# Minibinder variants against a bacterial SUI1 domain-containing protein

Target sequence: MPKGGWREFSSSESLQRPEPTTAGTPRSQQIVRVQPTRGGKGGKTVTVIRGLQLDNAEIKALLKKLKSRIGSGGTVKEGEIELQGDQVDLALELLTQEGFRPKRSGG

Starting binder sequence: NELLEVLSSKSRRELERIARNAIRNMVEWVEGEEGRPIDFDAFSREERFELFLYYWQSGDPDDEDLYSREEIREFFDVLLDAVQ

Backbone model:
């Protein structure tokens, strides 16, 4: 018998799903959007990264990587990252390298 | 300086691309703040750094910064040299 009978059903089928994830949402499953906007302070262009499901330490670490690799200003505001300038293409590339599957959103 | 370590890992072509993008976006950002074009090449080296720092801190000098002013200056000097 390929399944080993009834006593084994709980180990083969339910074990594939029984453990609820106690970790946060995997990065590749977070719905991350990258959006340019010209409605920033003084009408300047900013790039907003939304949909991050990261704790504060993780968001700060991500911001640090983005600022250093893009060479831009940036901050965290209410769980979203704001980068100064039109950084959409670079942000998409870097977020993908970090394990996300980001999508461009309309500006 | 962690900023310099990031740049040192880049090929020359990648460094030039990063530098051109950073300088172009900084100038465009500053022009948006000023409401007029600027002649970036007419500024002194120190003035160029002050514009970059303003941009880096998101136009708010009280904004939280993950790097020291000197780290940012060294980073900018590398970027500026790469586009000249």
């Amino acid at each position: 018998m390929p399944k080993g009978g009834w006593r084994e059903f709980s180990s083969s089928e339910s074990l594939q799903r029984p453990e609820p994830t106690t970790a946060g949402t995997p990065r590749s499953q977070q719905i991350v959007r990258v959006q340019p906007t010209r409605g920033g302070k003084g009408g300047k262009t900013v790039t907003v990264i939304r949909g991050l499901q990261l704790d504060n330490a993780e968001i700060k670490a991500l911001l640090k990587k983005l600022k250093s690799r893009i060479g831009s200003g940036g901050t965290v505001k209410e769980g979203e990252i704001e980068l100064q300038g039109d950084q959409v293409d670079l942000a998409l590339e870097l977020l993908t390298q970090e394990g996300f599957r980001p999508k461009r959103s309309g500006g | 300086n962690e900023l310099l370590e990031v740049l040192s890992s880049k090929s020359r072509r990648e460094l030039e691309r990063i530098a051109r993008n950073a300088i172009r976006n900084m100038v465009e950002w500053v022009e948006g703040e000023e409401g007029r074009p600027i002649d970036f090449d007419a500024f002194s080296r120190e003035e160029r750094f002050e514009l970059f720092l303003y941009y880096w801190q998101s136009g708010d000098p009280d904004d939280e910064d993950l790097y020291s002013r000197e780290e940012i200056r060294e980073f900018f000097d590398v970027l500026l040299d790469a586009v000249q």

All structures and binding effects described here are computed rather than measured.

## The binder's loop and helix 2

Q: Binder Tyr67, in the loop after helix 3, rests against target Lys64 and hydrogen-bonds to its backbone. What does Y67D do?

A: Predicted affinity is about the same, and the starting design remains the parent, the best so far. Asp67 forms a salt bridge with target Lys64, which may compensate for the lost packing and hydrogen bond.

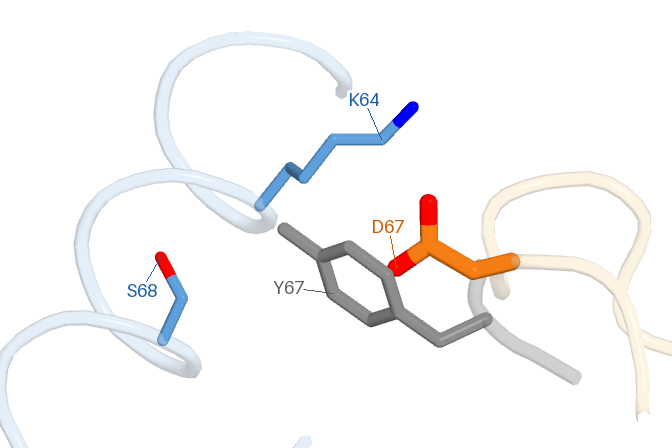
Y67D, with the old side chain in gray, the new in orange, and target Lys64 and Ser68 in blue. In every panel, a dashed line is a polar contact in that particular model; the text goes by what most predictions agree on, which may be fewer bonds.

Q: Binder Glu33 in helix 2 packs and pairs with target Lys44, while binder Glu64 in the loop pairs with target Lys60. How do E33W and E64D fare together?

A: The variant scores about level with the parent and is not kept. Asp64 preserves its salt bridge, while Trp33 leaves target Lys44 to lie against Lys41. The mutations may each matter little, or they may cancel.

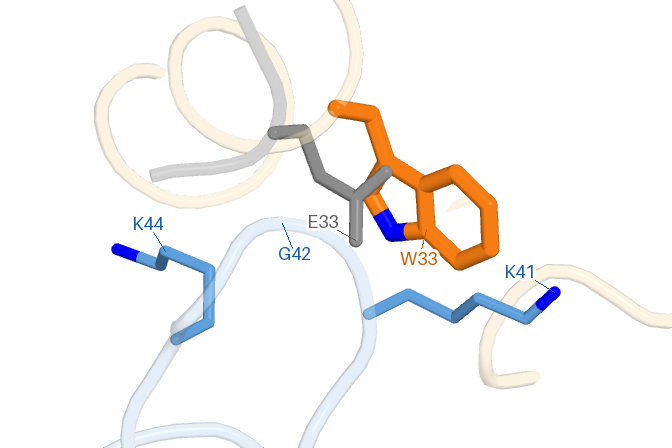
E33W with target Lys41, Gly42 and Lys44.

Q: Binder Trp29 in helix 2 lies against target Lys44 and Gln84, hydrogen-bonding to the latter. What follows from W29E?

A: Modelled binding hardly changes, so the parent stays. Glu29 loses Gln84 but still touches Lys44, now with a salt bridge, and binder Asp63 pairs with target Lys67. These charge pairs may offset the missing ring.

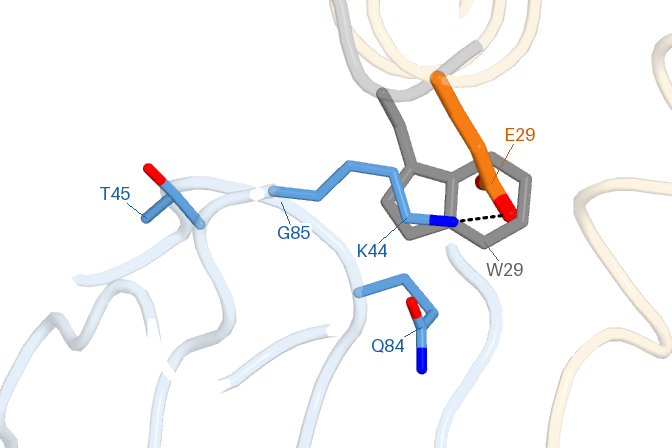
W29E with target Lys44, Thr45, Gln84 and Gly85.

## Around target Lys64 to Ser72

Q: Binder Trp56 in helix 3 covers target Lys67, Gly71 and Ser72. What is the effect of W56Q?

A: Predicted affinity decreases, and Trp56 stays. The model cannot place this variant reliably, so its contacts are unknown. A flexible, polar glutamine is probably a poor substitute for a broad ring here.

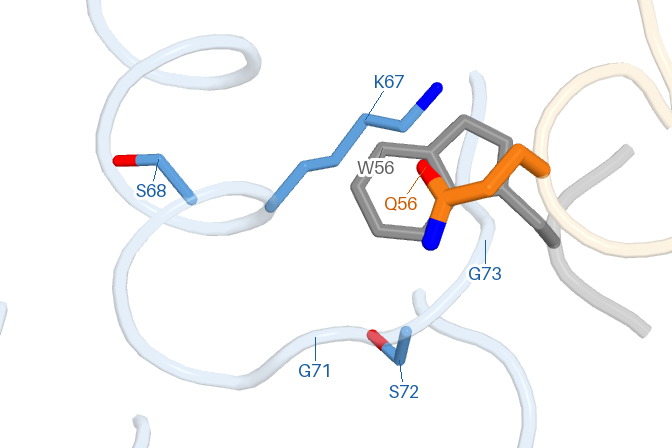
W56Q with target Lys67, Gly71 and Ser72.

Q: Y67F removes the hydroxyl from binder Tyr67, which touches target Lys64 and bonds to its backbone. How does this trial turn out?

A: The variant is predicted to bind more tightly and becomes the parent. Phe67 keeps the packing without the hydrogen bond. The ring seems to be the useful part, and the hydroxyl may not have repaid the cost of shedding water.

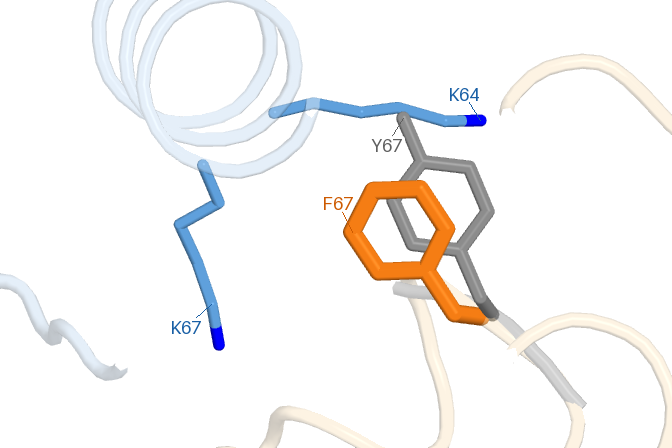
Y67F, with the old binder overlaid on the new pose, near target Lys64 and Lys67.

Q: Binder Phe75 in helix 4 sits against target Gly71. What happens when F75Y adds a hydroxyl?

A: The mutation is predicted to stabilize the complex and is carried forward. Tyr75 contacts target Ser68 as well as Gly71 and hydrogen-bonds to the backbone of both. This hydroxyl likely helps because it finds well-placed partners while the ring stays packed.

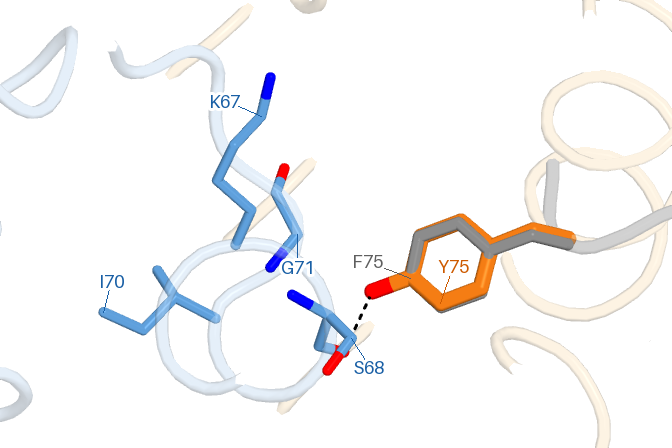
F75Y with target Ser68, Ile70 and Gly71.

Q: In this parent, binder Trp56 covers target Lys67, Gly71 and Ser72, and its backbone hydrogen-bonds to Lys67. What does W56L do?

A: Predicted affinity decreases sharply, and the mutation is dropped. Leu56 keeps the backbone bond but packs only against Ser72. Binder Phe67 also loses target Lys67, and binder Trp29 its bond to target Gln84. Hydrophobicity alone appears insufficient, perhaps because a branched side chain cannot cover what a flat ring does.

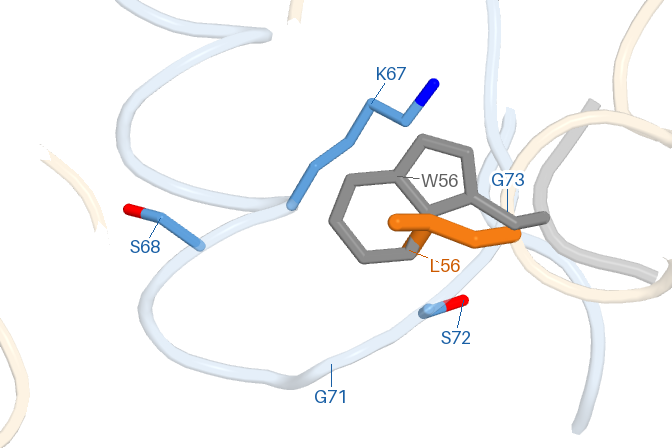
W56L with target Lys67, Gly71 and Ser72.

Q: Binder Phe67 now leans on target Lys64 and Lys67. How does F67D compare?

A: It scores below the parent, which keeps Phe67. Asp67 again forms a salt bridge with target Lys64. An exposed charge pair is apparently worth less than phenylalanine against the lysines' hydrocarbon stems, consistent with aspartate only matching tyrosine earlier.

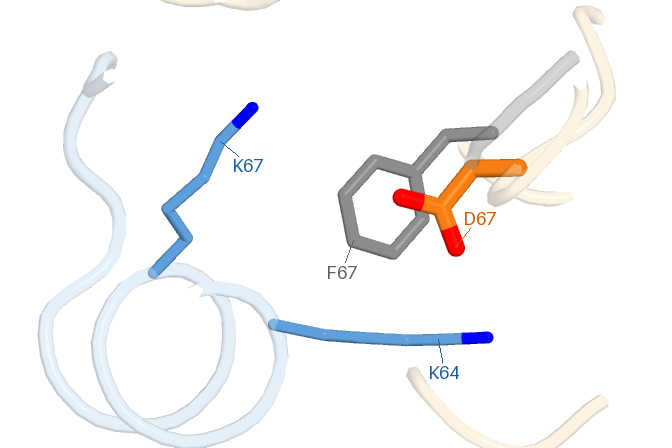
F67D with target Lys64 and Lys67.

Q: W56S puts a small polar residue where binder Trp56 meets target Lys67, Gly71 and Ser72. What is the result?

A: By the model, this variant is far less likely to bind, and it is set aside. No dependable bound structure emerges. Serine is presumably too small to cover the patch.

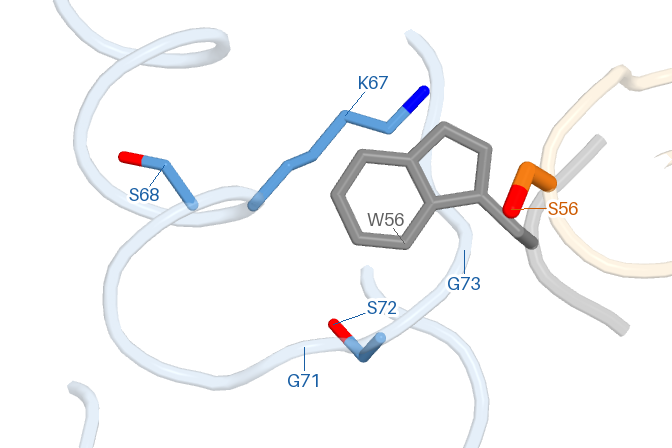
W56S with target Lys67, Gly71 and Ser72.

Q: W56F replaces the double ring of binder Trp56, over the same target patch, with a single ring. How does it fare?

A: Predicted affinity increases, and Phe56 enters the parent. It retains the backbone bond and the packing on target Lys67, Gly71 and Ser72, which supports the need for an aromatic face. Binder Leu66 takes over from Phe67 in touching target Lys67, but the contacts do not clearly explain the gain.

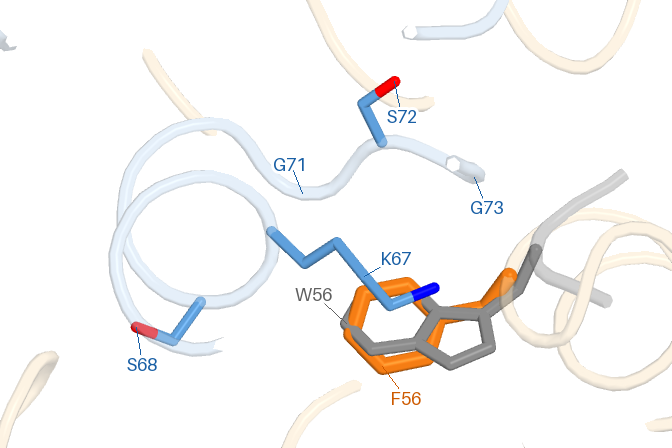
W56F with target Lys67, Gly71 and Ser72.

## Around target Lys44 and Gln84

Q: Binder Trp29 rests on target Lys44 and Gln84, while binder Ser58 in the loop only grazes target Gly73 and Gln84. What do W29N and S58Q do together?

A: The pair is predicted to destabilize the complex, and neither is kept. The backbone of Asn29 bonds to target Lys44, and that of Gln58 to the backbone of target Gly74. Elsewhere, binder Glu33 loses its salt bridge, and binder Asn25 and Tyr75 lose hydrogen bonds to target Asp86 and Gly71, respectively. These losses may outweigh the gains, though neither mutation can be blamed alone.

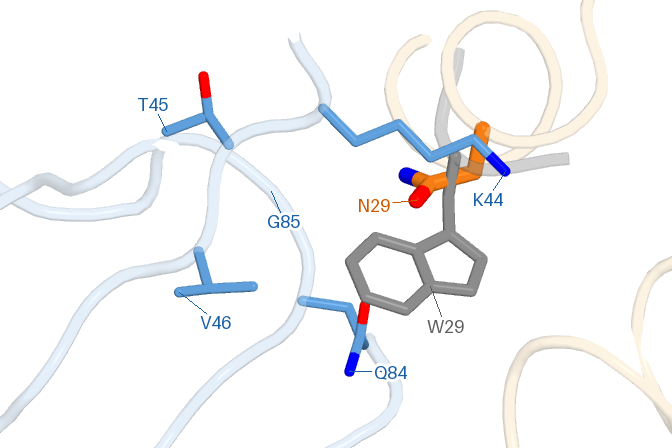
W29N with target Lys44, Val46 and Gln84.

Q: S58G removes the side chain of binder Ser58, which lightly brushes target Gly73 and Gln84. What happens?

A: The variant is predicted to bind more weakly, so Ser58 stays. Gly58 has only a faint contact with Gln84. So small a contact change explains little, but glycine may loosen the loop and make it costlier to order on binding.

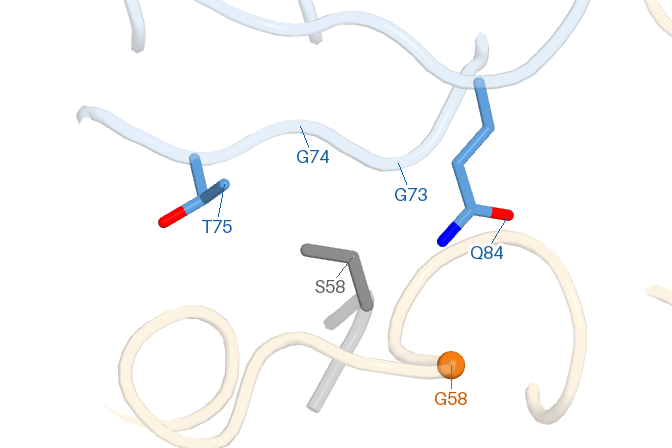
S58G with target Gly73, Gly74, Thr75 and Gln84.

Q: W29Y puts a different aromatic where binder Trp29 meets target Lys44 and Gln84. What is the effect?

A: Predicted affinity holds roughly steady, and the parent is unchanged. Tyr29 touches the same residues, so it seems an adequate substitute, even though binder Asn25 and Tyr55 lose bonds to the target backbone.

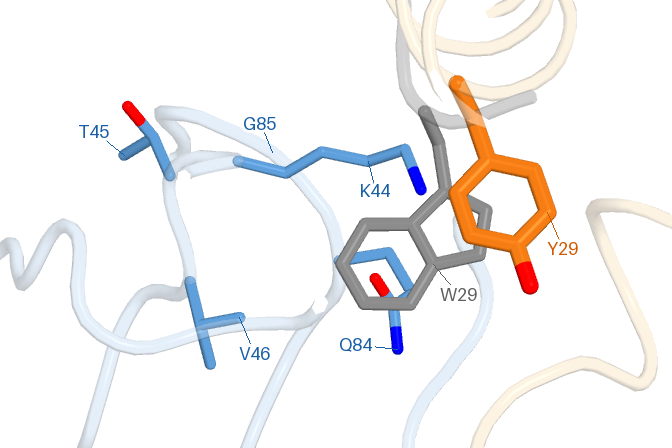
W29Y with target Lys44, Val46 and Gln84.

Q: What if W29Q instead replaces that binder ring, against target Lys44 and Gln84, with an amide?

A: This variant scores about the same as the parent, which keeps Trp29. Gln29 scarcely reaches Gln84, while binder Asn25 gains contact with target Gly85. Together with W29E, this suggests that ring packing at position 29 contributes little.

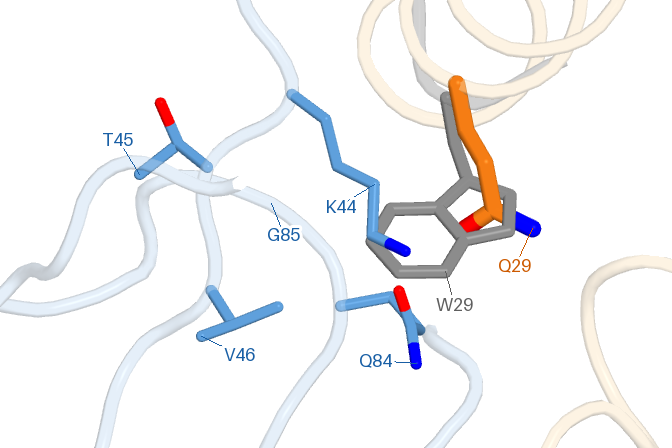
W29Q with target Lys44, Gln84 and Gly85.

## The target's Gly71 loop and nearby Gln84

Q: Binder Ala22 in helix 2 sits against target Gly71. How does A22T fare?

A: The model makes it less likely to bind, and Ala22 is retained. Thr22 keeps the contact and adds a hydrogen bond to the backbone of target Ile70, so the contacts do not account for the decline. Threonine's branched side chain may crowd the site or suit the helix less well.

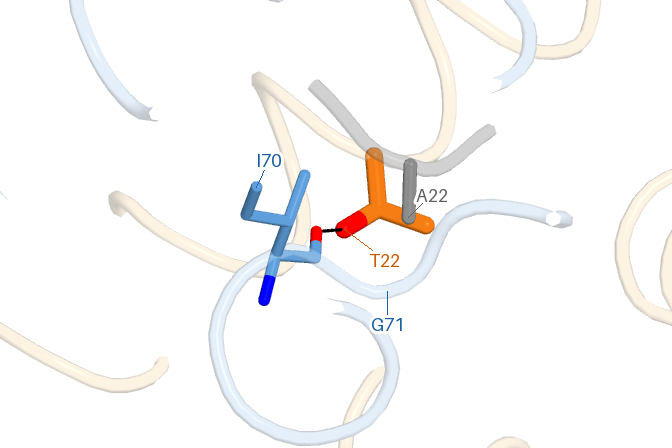
A22T with target Ile70 and Gly71.

Q: Binder Tyr75 lies against target Ser68 and Gly71 and bonds to their backbones. What does Y75W do?

A: Predicted affinity decreases, so Tyr75 stays. Trp75 touches both residues but makes neither hydrogen bond, and nearby packing shifts. With both phenylalanine and tryptophan scoring below tyrosine, the hydroxyl is the likely advantage.

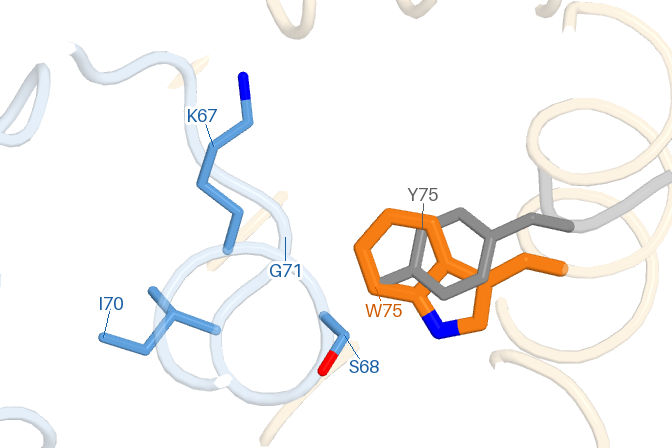
Y75W with target Ser68, Ile70 and Gly71.

Q: Binder Tyr55 in helix 3 contacts target Ser72 and Gln84 and bonds to the Gln84 backbone. What comes of Y55Q?

A: Computed binding is essentially unchanged, and the parent stands. Gln55 loses Ser72 but packs against Gln84 and bonds to it through both side chain and backbone. These bonds may balance the loss of the ring and of some contacts elsewhere.

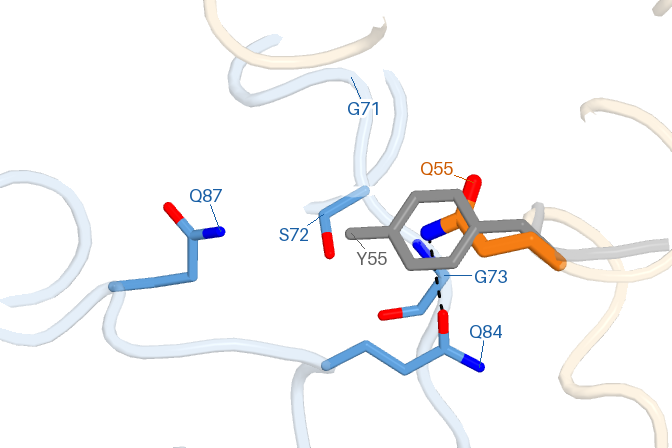
Y55Q with target Ser72, Gln84 and Gln87.

Q: Binder Trp29 touches target Lys44 and Gln84, and binder Phe56 covers target Lys67, Gly71 and Ser72. How do W29K and F56W fare together?

A: The variant is predicted to bind more tightly and becomes the parent. Lys29 hydrogen-bonds to target Gln84, while Trp56 keeps the backbone bond to target Lys67 and packs against Lys67 and Gly71. Several contacts disappear, including the salt bridge of binder Glu33, so the contacts offer no clear reason for the gain. However, this design differs only by W29K from the earlier parent made by F75Y, which scores below both it and the Phe56 design. Lys29 therefore appears helpful alongside Trp56, though it is untested with Phe56.

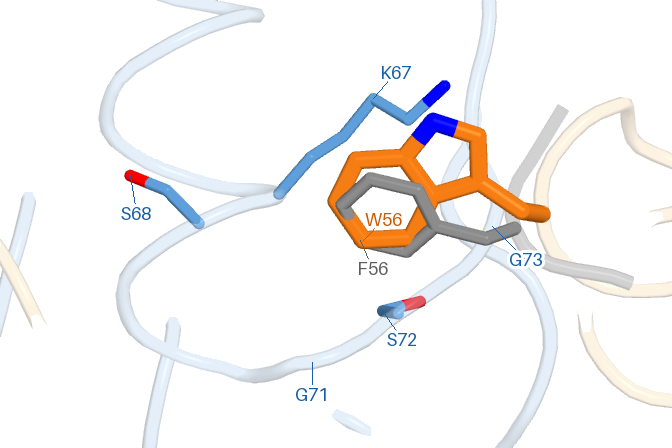
F56W with target Lys67, Gly71 and Ser72.

## The whole interface

The best design overall carries W29K, Y67F and F75Y, and its predicted affinity is far above that of the start.

Final binder sequence: NELLEVLSSKSRRELERIARNAIRNMVEKVEGEEGRPIDFDAFSREERFELFLYYWQSGDPDDEDLFSREEIREYFDVLLDAVQ

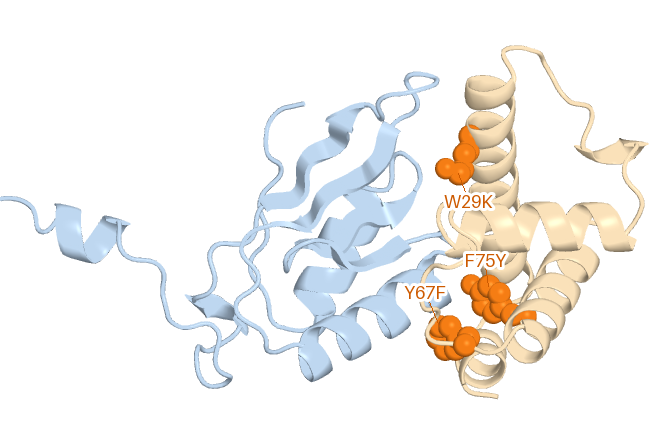
The final complex, with the target in pale blue, the binder in pale orange, and the side chains changed by W29K, Y67F and F75Y as orange spheres.

The predictions favor a cluster of binder aromatics against the target stretch from Lys64 to Ser72. Binder position 56 is the most sensitive of those tried and calls for a flat ring, either phenylalanine or tryptophan. Position 67 does best with phenylalanine against target Lys64, and position 75 with tyrosine, which can bond to the backbone of target Ser68 and Gly71.

Near target Gln84, the model is more tolerant of polar side chains. Binder position 55 accepts tyrosine or glutamine, and position 29 accepts several residues, with lysine in the best design. Serine at binder position 58 and alanine at 22 are favored over the replacements tried.

The predictions argue against leucine, glutamine or serine at binder position 56, aspartate in place of Phe67, tryptophan at 75, glycine at 58 and threonine at 22. They also caution against judging a mutation by a new hydrogen bond or salt bridge alone, since several variants gain one with no increase in predicted affinity.